Side-chain substitutions in a minibinder against an SOS-response transcriptional repressor

The target, an SOS-response transcriptional repressor or possibly one domain of it: MDGTKIIKKLLLEKDINTVELAKRLGCGTANLYNKYKRNNFSLNELEEIAAAVGCNLEITFSDKQGN

The starting binder, of 84 residues: SEEEEARFYDALMDVADEAEELFGVDIDFAEDSLIVRQNGKTAYIYSYDLSKLYAESKDPKELVNFIARKMKENGFDIEVIILQ

Folding the sequences together gives this model.
């Protein structure tokens, strides 16, 4: 699961560039690009991003096929 | 503009990844510079200089070459590669 790729796809769908996202999050542009480069988004950070672009973050786990 | 700034930073992220691979360094983005680290050595490359070069050339390879030259000027142990 590649958080940077997921966020970039979401921004494209919402027509929001990364500089605007940094403004909405209240963080520096360089800081956000560092997180992209390191691909080190926490779940809390992903929730903040979802809120900033007007969507919900849902995480589901499913069992492997079994009995 | 925000769009031009975003295009520059998108290109710069790709350039930083390539430079790390080519030169064996670690690069972070600071507010006004790239922070380049190798074996305890640290150098700063102003984002303004990279932005100006990118605006003139529109060529990511020129940014990689610029980083290589700055690293050599700062005494990094790298093989300088001039991309064409």
């Amino acid at each position: 699961m590649d958080g940077t790729k997921i966020i970039k796809k979401l921004l494209l769908e919402k027509d929001i560039n990364t500089v605007e996202l940094a403004k909405r999050l209240g963080c520096g542009t360089a800081n956000l690009y560092n997180k992209y480069k390191r691909n080190n988004f926490s779940l809390n950070e992903l929730e903040e991003i979802a809120a900033a672009v007007g969507c919900n973050l849902e995480i589901t786990f499913s069992d492997k096929q079994g009995n | 503009s925000e769009e031009e700034e975003a295009r520059f930073y998108d290109a710069l992220m790709d350039v930083a990844d390539e430079a790390e691979e080519l030169f064996g360094v670690d690069i972070d983005f600071a507010e006004d510079s790239l922070i380049v680290r190798q074996n305890g050595k640290t150098a700063y490359i102003y984002s303004y200089d990279l932005s100006k070069l990118y605006a003139e050339s529109k060529d990511p390879k020129e940014l990689v070459n610029f980083i290589a030259r700055k690293m050599k000027e700062n005494g990094f142990d790298i093989e300088v590669i001039i991309l064409q």

The site was largely helical. On the target, N17, V19, E20 and K23 formed one end, Y33 lay in the middle, and the basic K37 and R38 formed the other end. The binder laid its first helix across this surface, with its first strand alongside target residues A30 to R38. All structures and binding effects described here were computed, not measured.

Each variant was compared with the template, the best design up to that point. Substitutions refer to binder residues.

1. A16->G removed a methyl group from the first helix, where it had grazed target K37. Predicted binding was weaker, and the template was kept. No reliable pose emerged, but the flexibility of glycine may have loosened the helix.

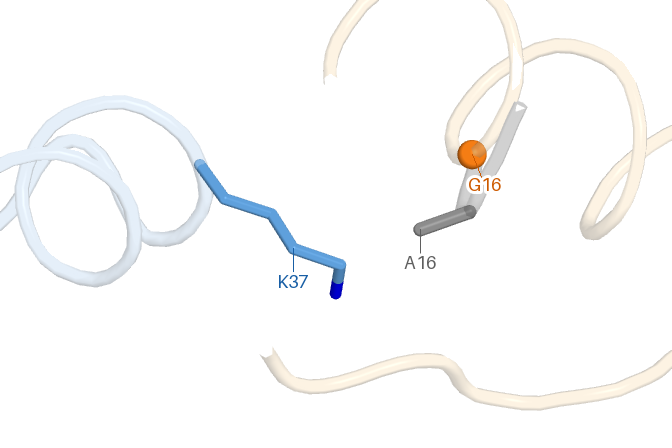
A16->G beside target K37, with the old side chain in gray, the new one in orange and target residues in blue. In every panel, a dashed line is a polar contact in that particular model; only those that persist from model to model count as bonds in the text.

2. D10->A replaced a helix aspartate that hydrogen-bonded to target Y33. The variant was predicted to bind more weakly and was dropped. Its placement was uncertain, though alanine could not have supplied that side-chain bond, a likely reason for the loss.

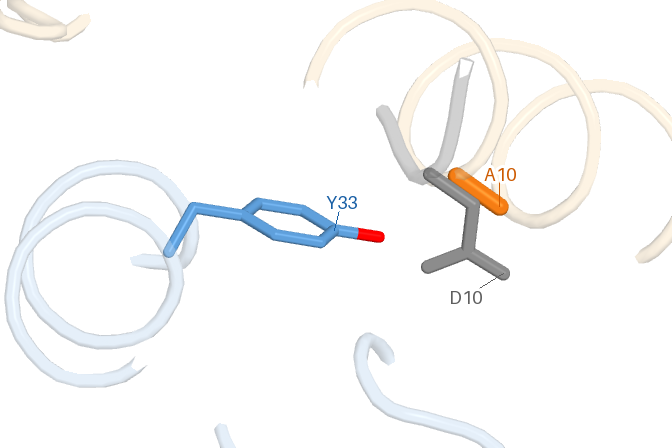
D10->A beside target Y33.

3. M13->L/A16->V changed a methionine lying against target Y36 and K37, and the alanine near K37. Predicted binding was much stronger, and this variant became the template. L13 reached Y33 as well as Y36 and K37, while V16 still only brushed K37. Elsewhere, binder E2 gained a hydrogen bond to target N17, and binder E20 settled against K37. Leucine may have fitted the aromatic patch better, but the two substitutions could not be credited separately.

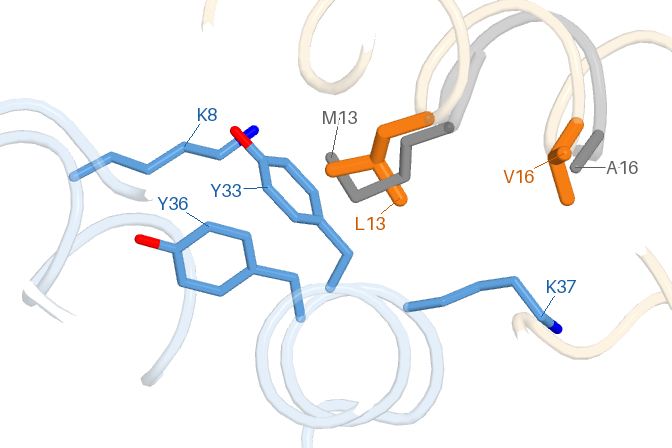
M13->L/A16->V with target K8, Y33, Y36 and K37.

4. E2->W/E3->S altered the start of the helix. E2 had touched target N17, V19 and E20, with a hydrogen bond to N17 and a salt bridge to K23, whereas E3 had only skimmed N17. Much weaker binding was predicted, so the template stood. No dependable pose was obtained. Losing the polar contacts of E2 was a plausible cause, although E3 had changed too.

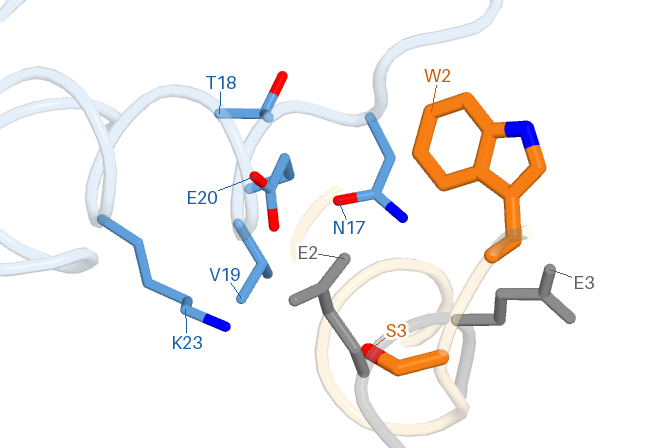
E2->W/E3->S, overlaid on the template's pose, with target N17, T18, V19, E20 and K23.

5. L13->M/F29->M put methionine at two hydrophobic positions. L13 had contacted target Y33, Y36 and K37, while F29, on the strand, had rested against A30, Y33 and N34. Predicted binding weakened, and neither change was kept. M13 lost Y33 and M29 lost A30, though its backbone hydrogen bond to N34 survived. Contacts elsewhere were both gained and lost. The flexible methionines perhaps filled the space around Y33 less snugly.

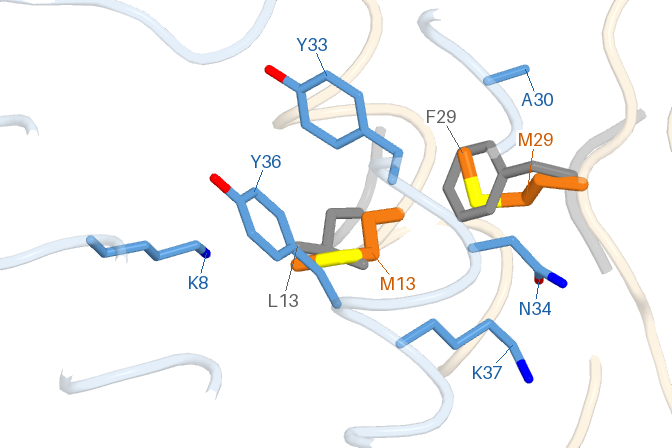
L13->M/F29->M with target K8, A30, Y33, N34, Y36 and K37.

6. Y9->F/F29->E removed the hydroxyl from a helix tyrosine touching target T29 and Y33, and put a charge in place of the ring beside A30, Y33 and N34. The pair was discarded, with far weaker predicted binding. The complex could not be modelled with confidence. Burying a carboxylate at position 29 would probably be costly, but either substitution could have been responsible.

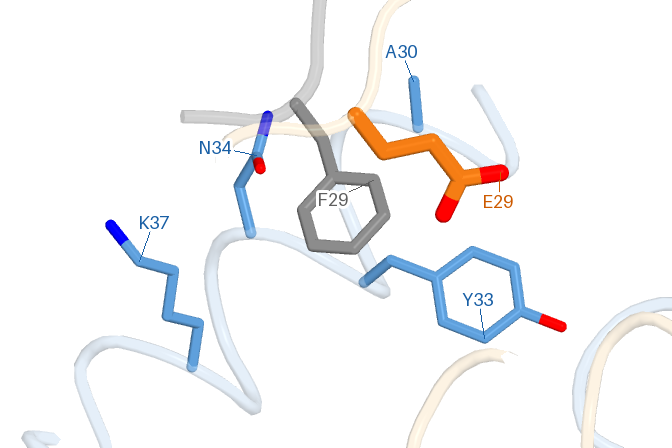
F29->E with target A30, Y33, N34 and K37.

7. E3->F exchanged a glutamate at the fringe of target N17 for an aromatic residue. Predicted binding was essentially unchanged, and the template remained. F3 made equally little contact, suggesting a peripheral position, although neighbouring E2 lost some packing against N17.

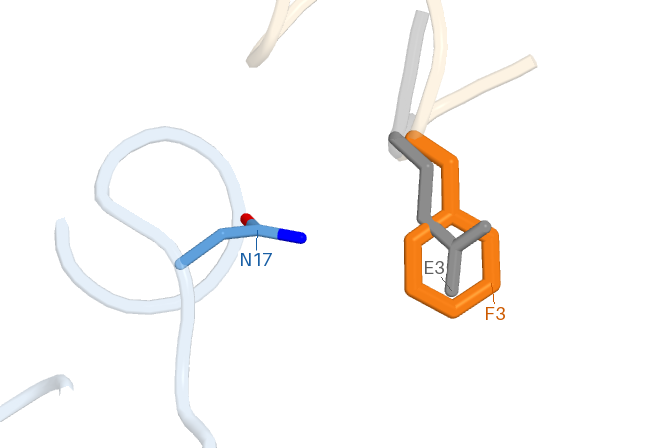
E3->F beside target N17.

8. D17->M replaced a helix aspartate that had formed a salt bridge with target K37 at the start but hardly reached it in the template. Binding was predicted to be stronger, making this the new template. M17 also touched K37 only lightly, but binder D28 gained a salt bridge to it. Removing one of several nearby acids may have freed the lysine to pair with the strand.

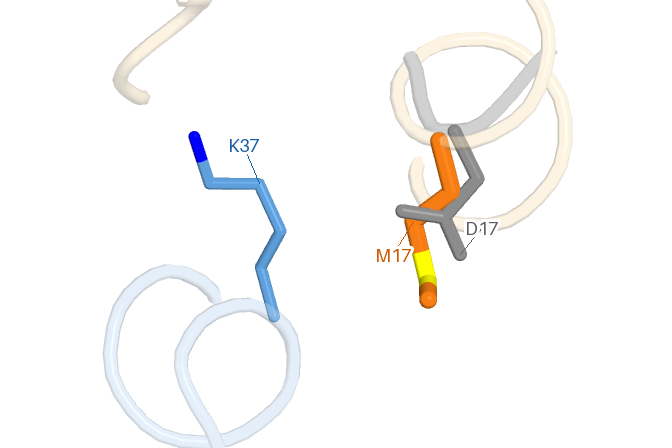
D17->M beside target K37.

9. D10->R/F29->T changed two neighbours of target Y33: the aspartate hydrogen-bonded to it and the phenylalanine that also met A30 and N34. Predicted binding became much weaker, and the variant was set aside. With no trustworthy pose, the cause could only be inferred. Arginine reversed the charge at position 10, and threonine offered far less nonpolar surface at position 29.

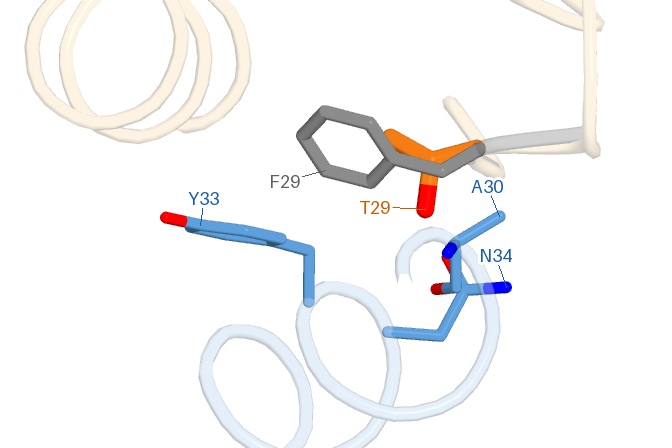
F29->T, overlaid on the template's pose, with target A30, Y33 and N34.

10. E2->F/F29->L replaced the glutamate bonded to target N17 and K23, together with the ring against A30, Y33 and N34. The template was retained, as the variant was predicted to bind far more weakly. Its pose was unresolved. Phenylalanine could not form the salt bridge, and leucine may have imitated the flat ring poorly, but the effects were inseparable.

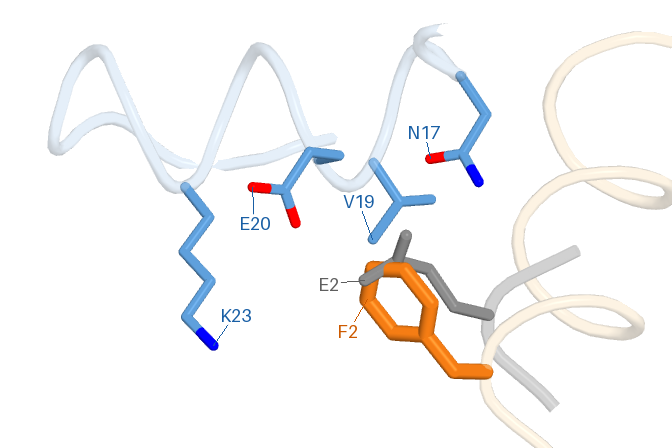
E2->F with target N17, V19, E20 and K23.

11. Y9->F, made alone, removed the hydroxyl from the tyrosine lying against target Y33. Predicted binding was much weaker, and the substitution was rejected. F9 still touched Y33, and the only loss was the packing of binder E2 against target N17. These contacts did not explain so large an effect.

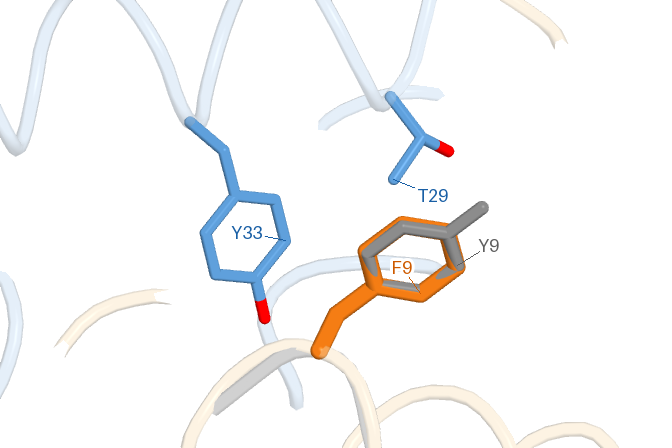
Y9->F with target T29 and Y33.

12. A30->G trimmed a binder loop residue that made marginal contact with the target's own A30. Predicted binding held about steady, and the template was unchanged. G30 stayed just as marginal, so the methyl group apparently contributed little.

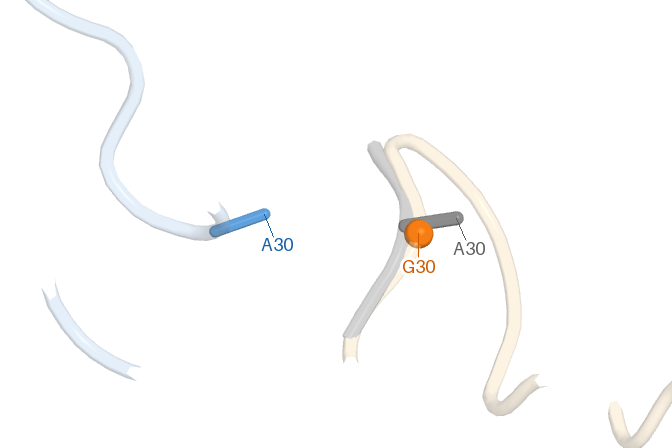
Binder A30->G beside target A30.

13. Y9->L/A30->G combined that loop substitution with a replacement of the tyrosine against target Y33. Stronger binding was predicted, and both substitutions entered the template. L9 kept the contact with Y33, and G30 remained peripheral. Because A30->G alone had been neutral, leucine was the likelier source of the gain. It lacked a hydroxyl, as phenylalanine did, so its smaller, branched shape may have mattered, though the contacts showed no clear difference.

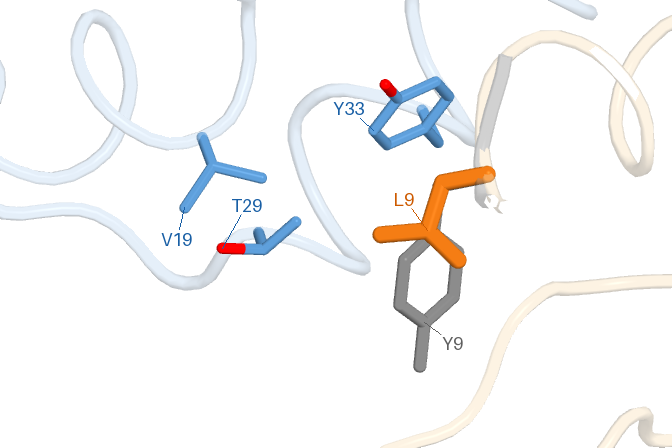
Y9->L with target V19, T29 and Y33.

14. E3->V/D28->E changed the fringe residue near target N17 and lengthened a strand aspartate that formed salt bridges with K37 and R38. The predicted effect on binding was negligible, and neither was adopted. V3 remained at the edge, while E28 lost the bridges and only grazed N34 and R38. Those bridges therefore seemed dispensable, at least with an acid still present.

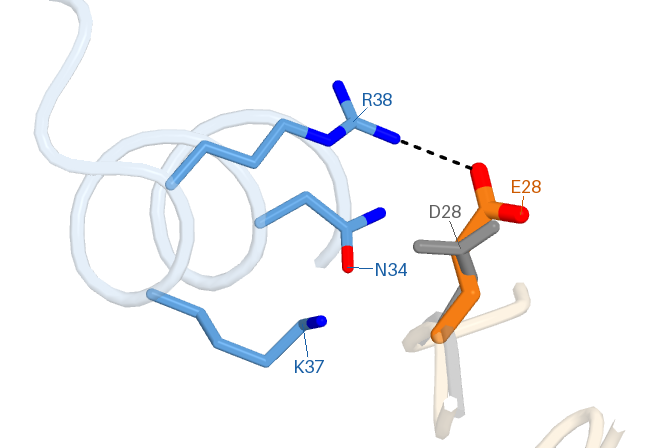
D28->E with target N34, K37 and R38.

15. L9->F/L13->F enlarged both leucines that touched target Y33, the second of which also met Y36 and K37. The result was weaker predicted binding, and the leucines stayed. The rings preserved these contacts, and F9 added T29. Reaching more of the target thus brought no benefit, possibly because rigid rings fitted less comfortably.

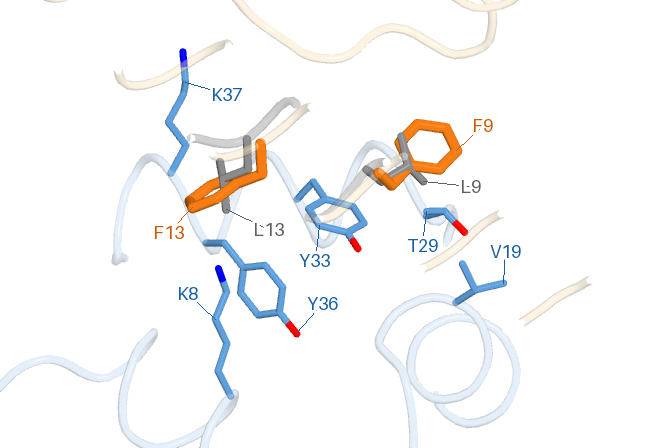
L9->F/L13->F with target K8, V19, T29, Y33, Y36 and K37.

16. E20->I/D28->Y removed two binder acids: E20, which formed a salt bridge with target K37, and D28, which paired with K37 and R38. Predicted binding was far weaker, leaving the template in place. I20 still lay against K37, and Y28 only skimmed N34 and K37. Binder E2 also lost contact with target N17 and E20. Stripping negative charge from beside this basic patch probably hurt, although neither substitution was tested alone.

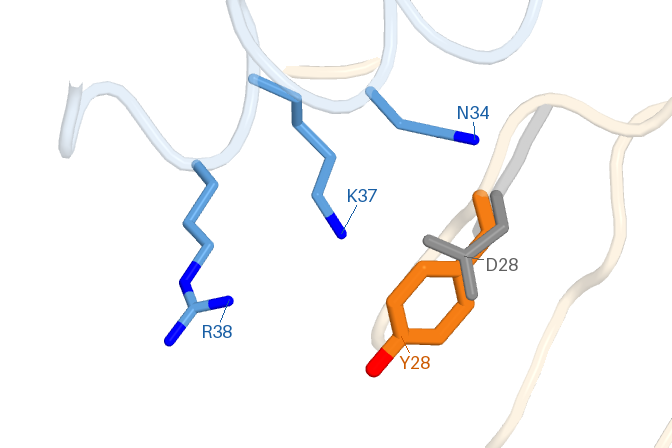
D28->Y with target N34, K37 and R38.

17. E2->D/L13->M shortened the acid spanning target N17, V19, E20 and K23, and replaced the leucine against Y33, Y36 and K37. The variant was not retained, its predicted binding being weaker. D2 kept the K23 salt bridge but lost the N17 hydrogen bond. M13 lost K37, as did binder D28, although V16 moved against it. The shorter acid, the more flexible methionine or both may have been responsible.

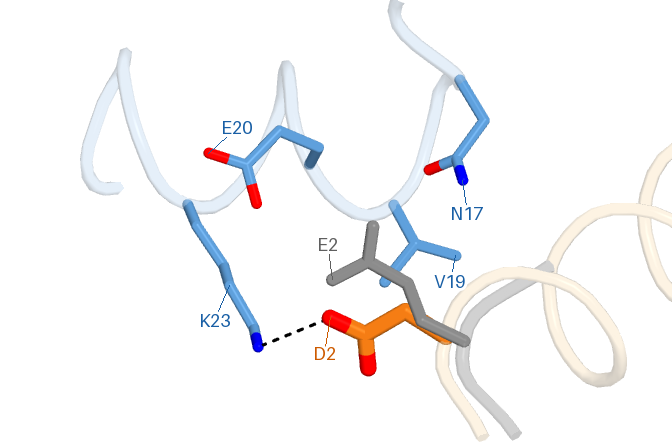
E2->D with target N17, V19, E20 and K23.

The best design was variant 13, which carried Y9->L/M13->L/A16->V/D17->M/A30->G relative to the start. It was predicted to bind much more strongly than the starting binder, and its interface was modelled with confidence.

Its sequence: SEEEEARFLDALLDVVMEAEELFGVDIDFGEDSLIVRQNGKTAYIYSYDLSKLYAESKDPKELVNFIARKMKENGFDIEVIILQ

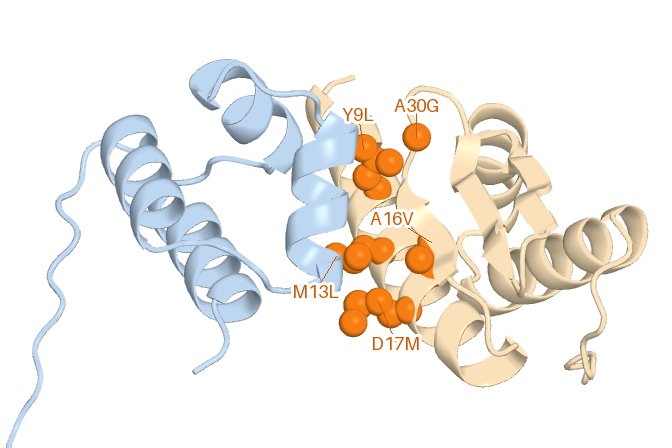
The final complex, with the target in pale blue, the binder in pale orange and side chains that differ from the start as orange spheres.

The predictions favored a hydrophobic cluster around target Y33, made of binder L9, L13 and F29, with D10 supplying a hydrogen bond. At the basic end, they favored acids at binder positions 20, 26 and 28 facing target K37 and R38, but methionine over aspartate at 17, with the strand backbone bonded to N34 and K37. At the other end, binder E2 reached both target N17 and K23, while E5 and A6 covered V19. Binder positions 3 and 30 tolerated the changes tried.

The predictions disfavored phenylalanine at binder position 9, alanine at 10, glycine at 16, and removing the acids at 20 and 28 together. Every variant that replaced E2, L13 or F29 also had weaker predicted binding, although each carried a second substitution, so the case for keeping those residues was less direct.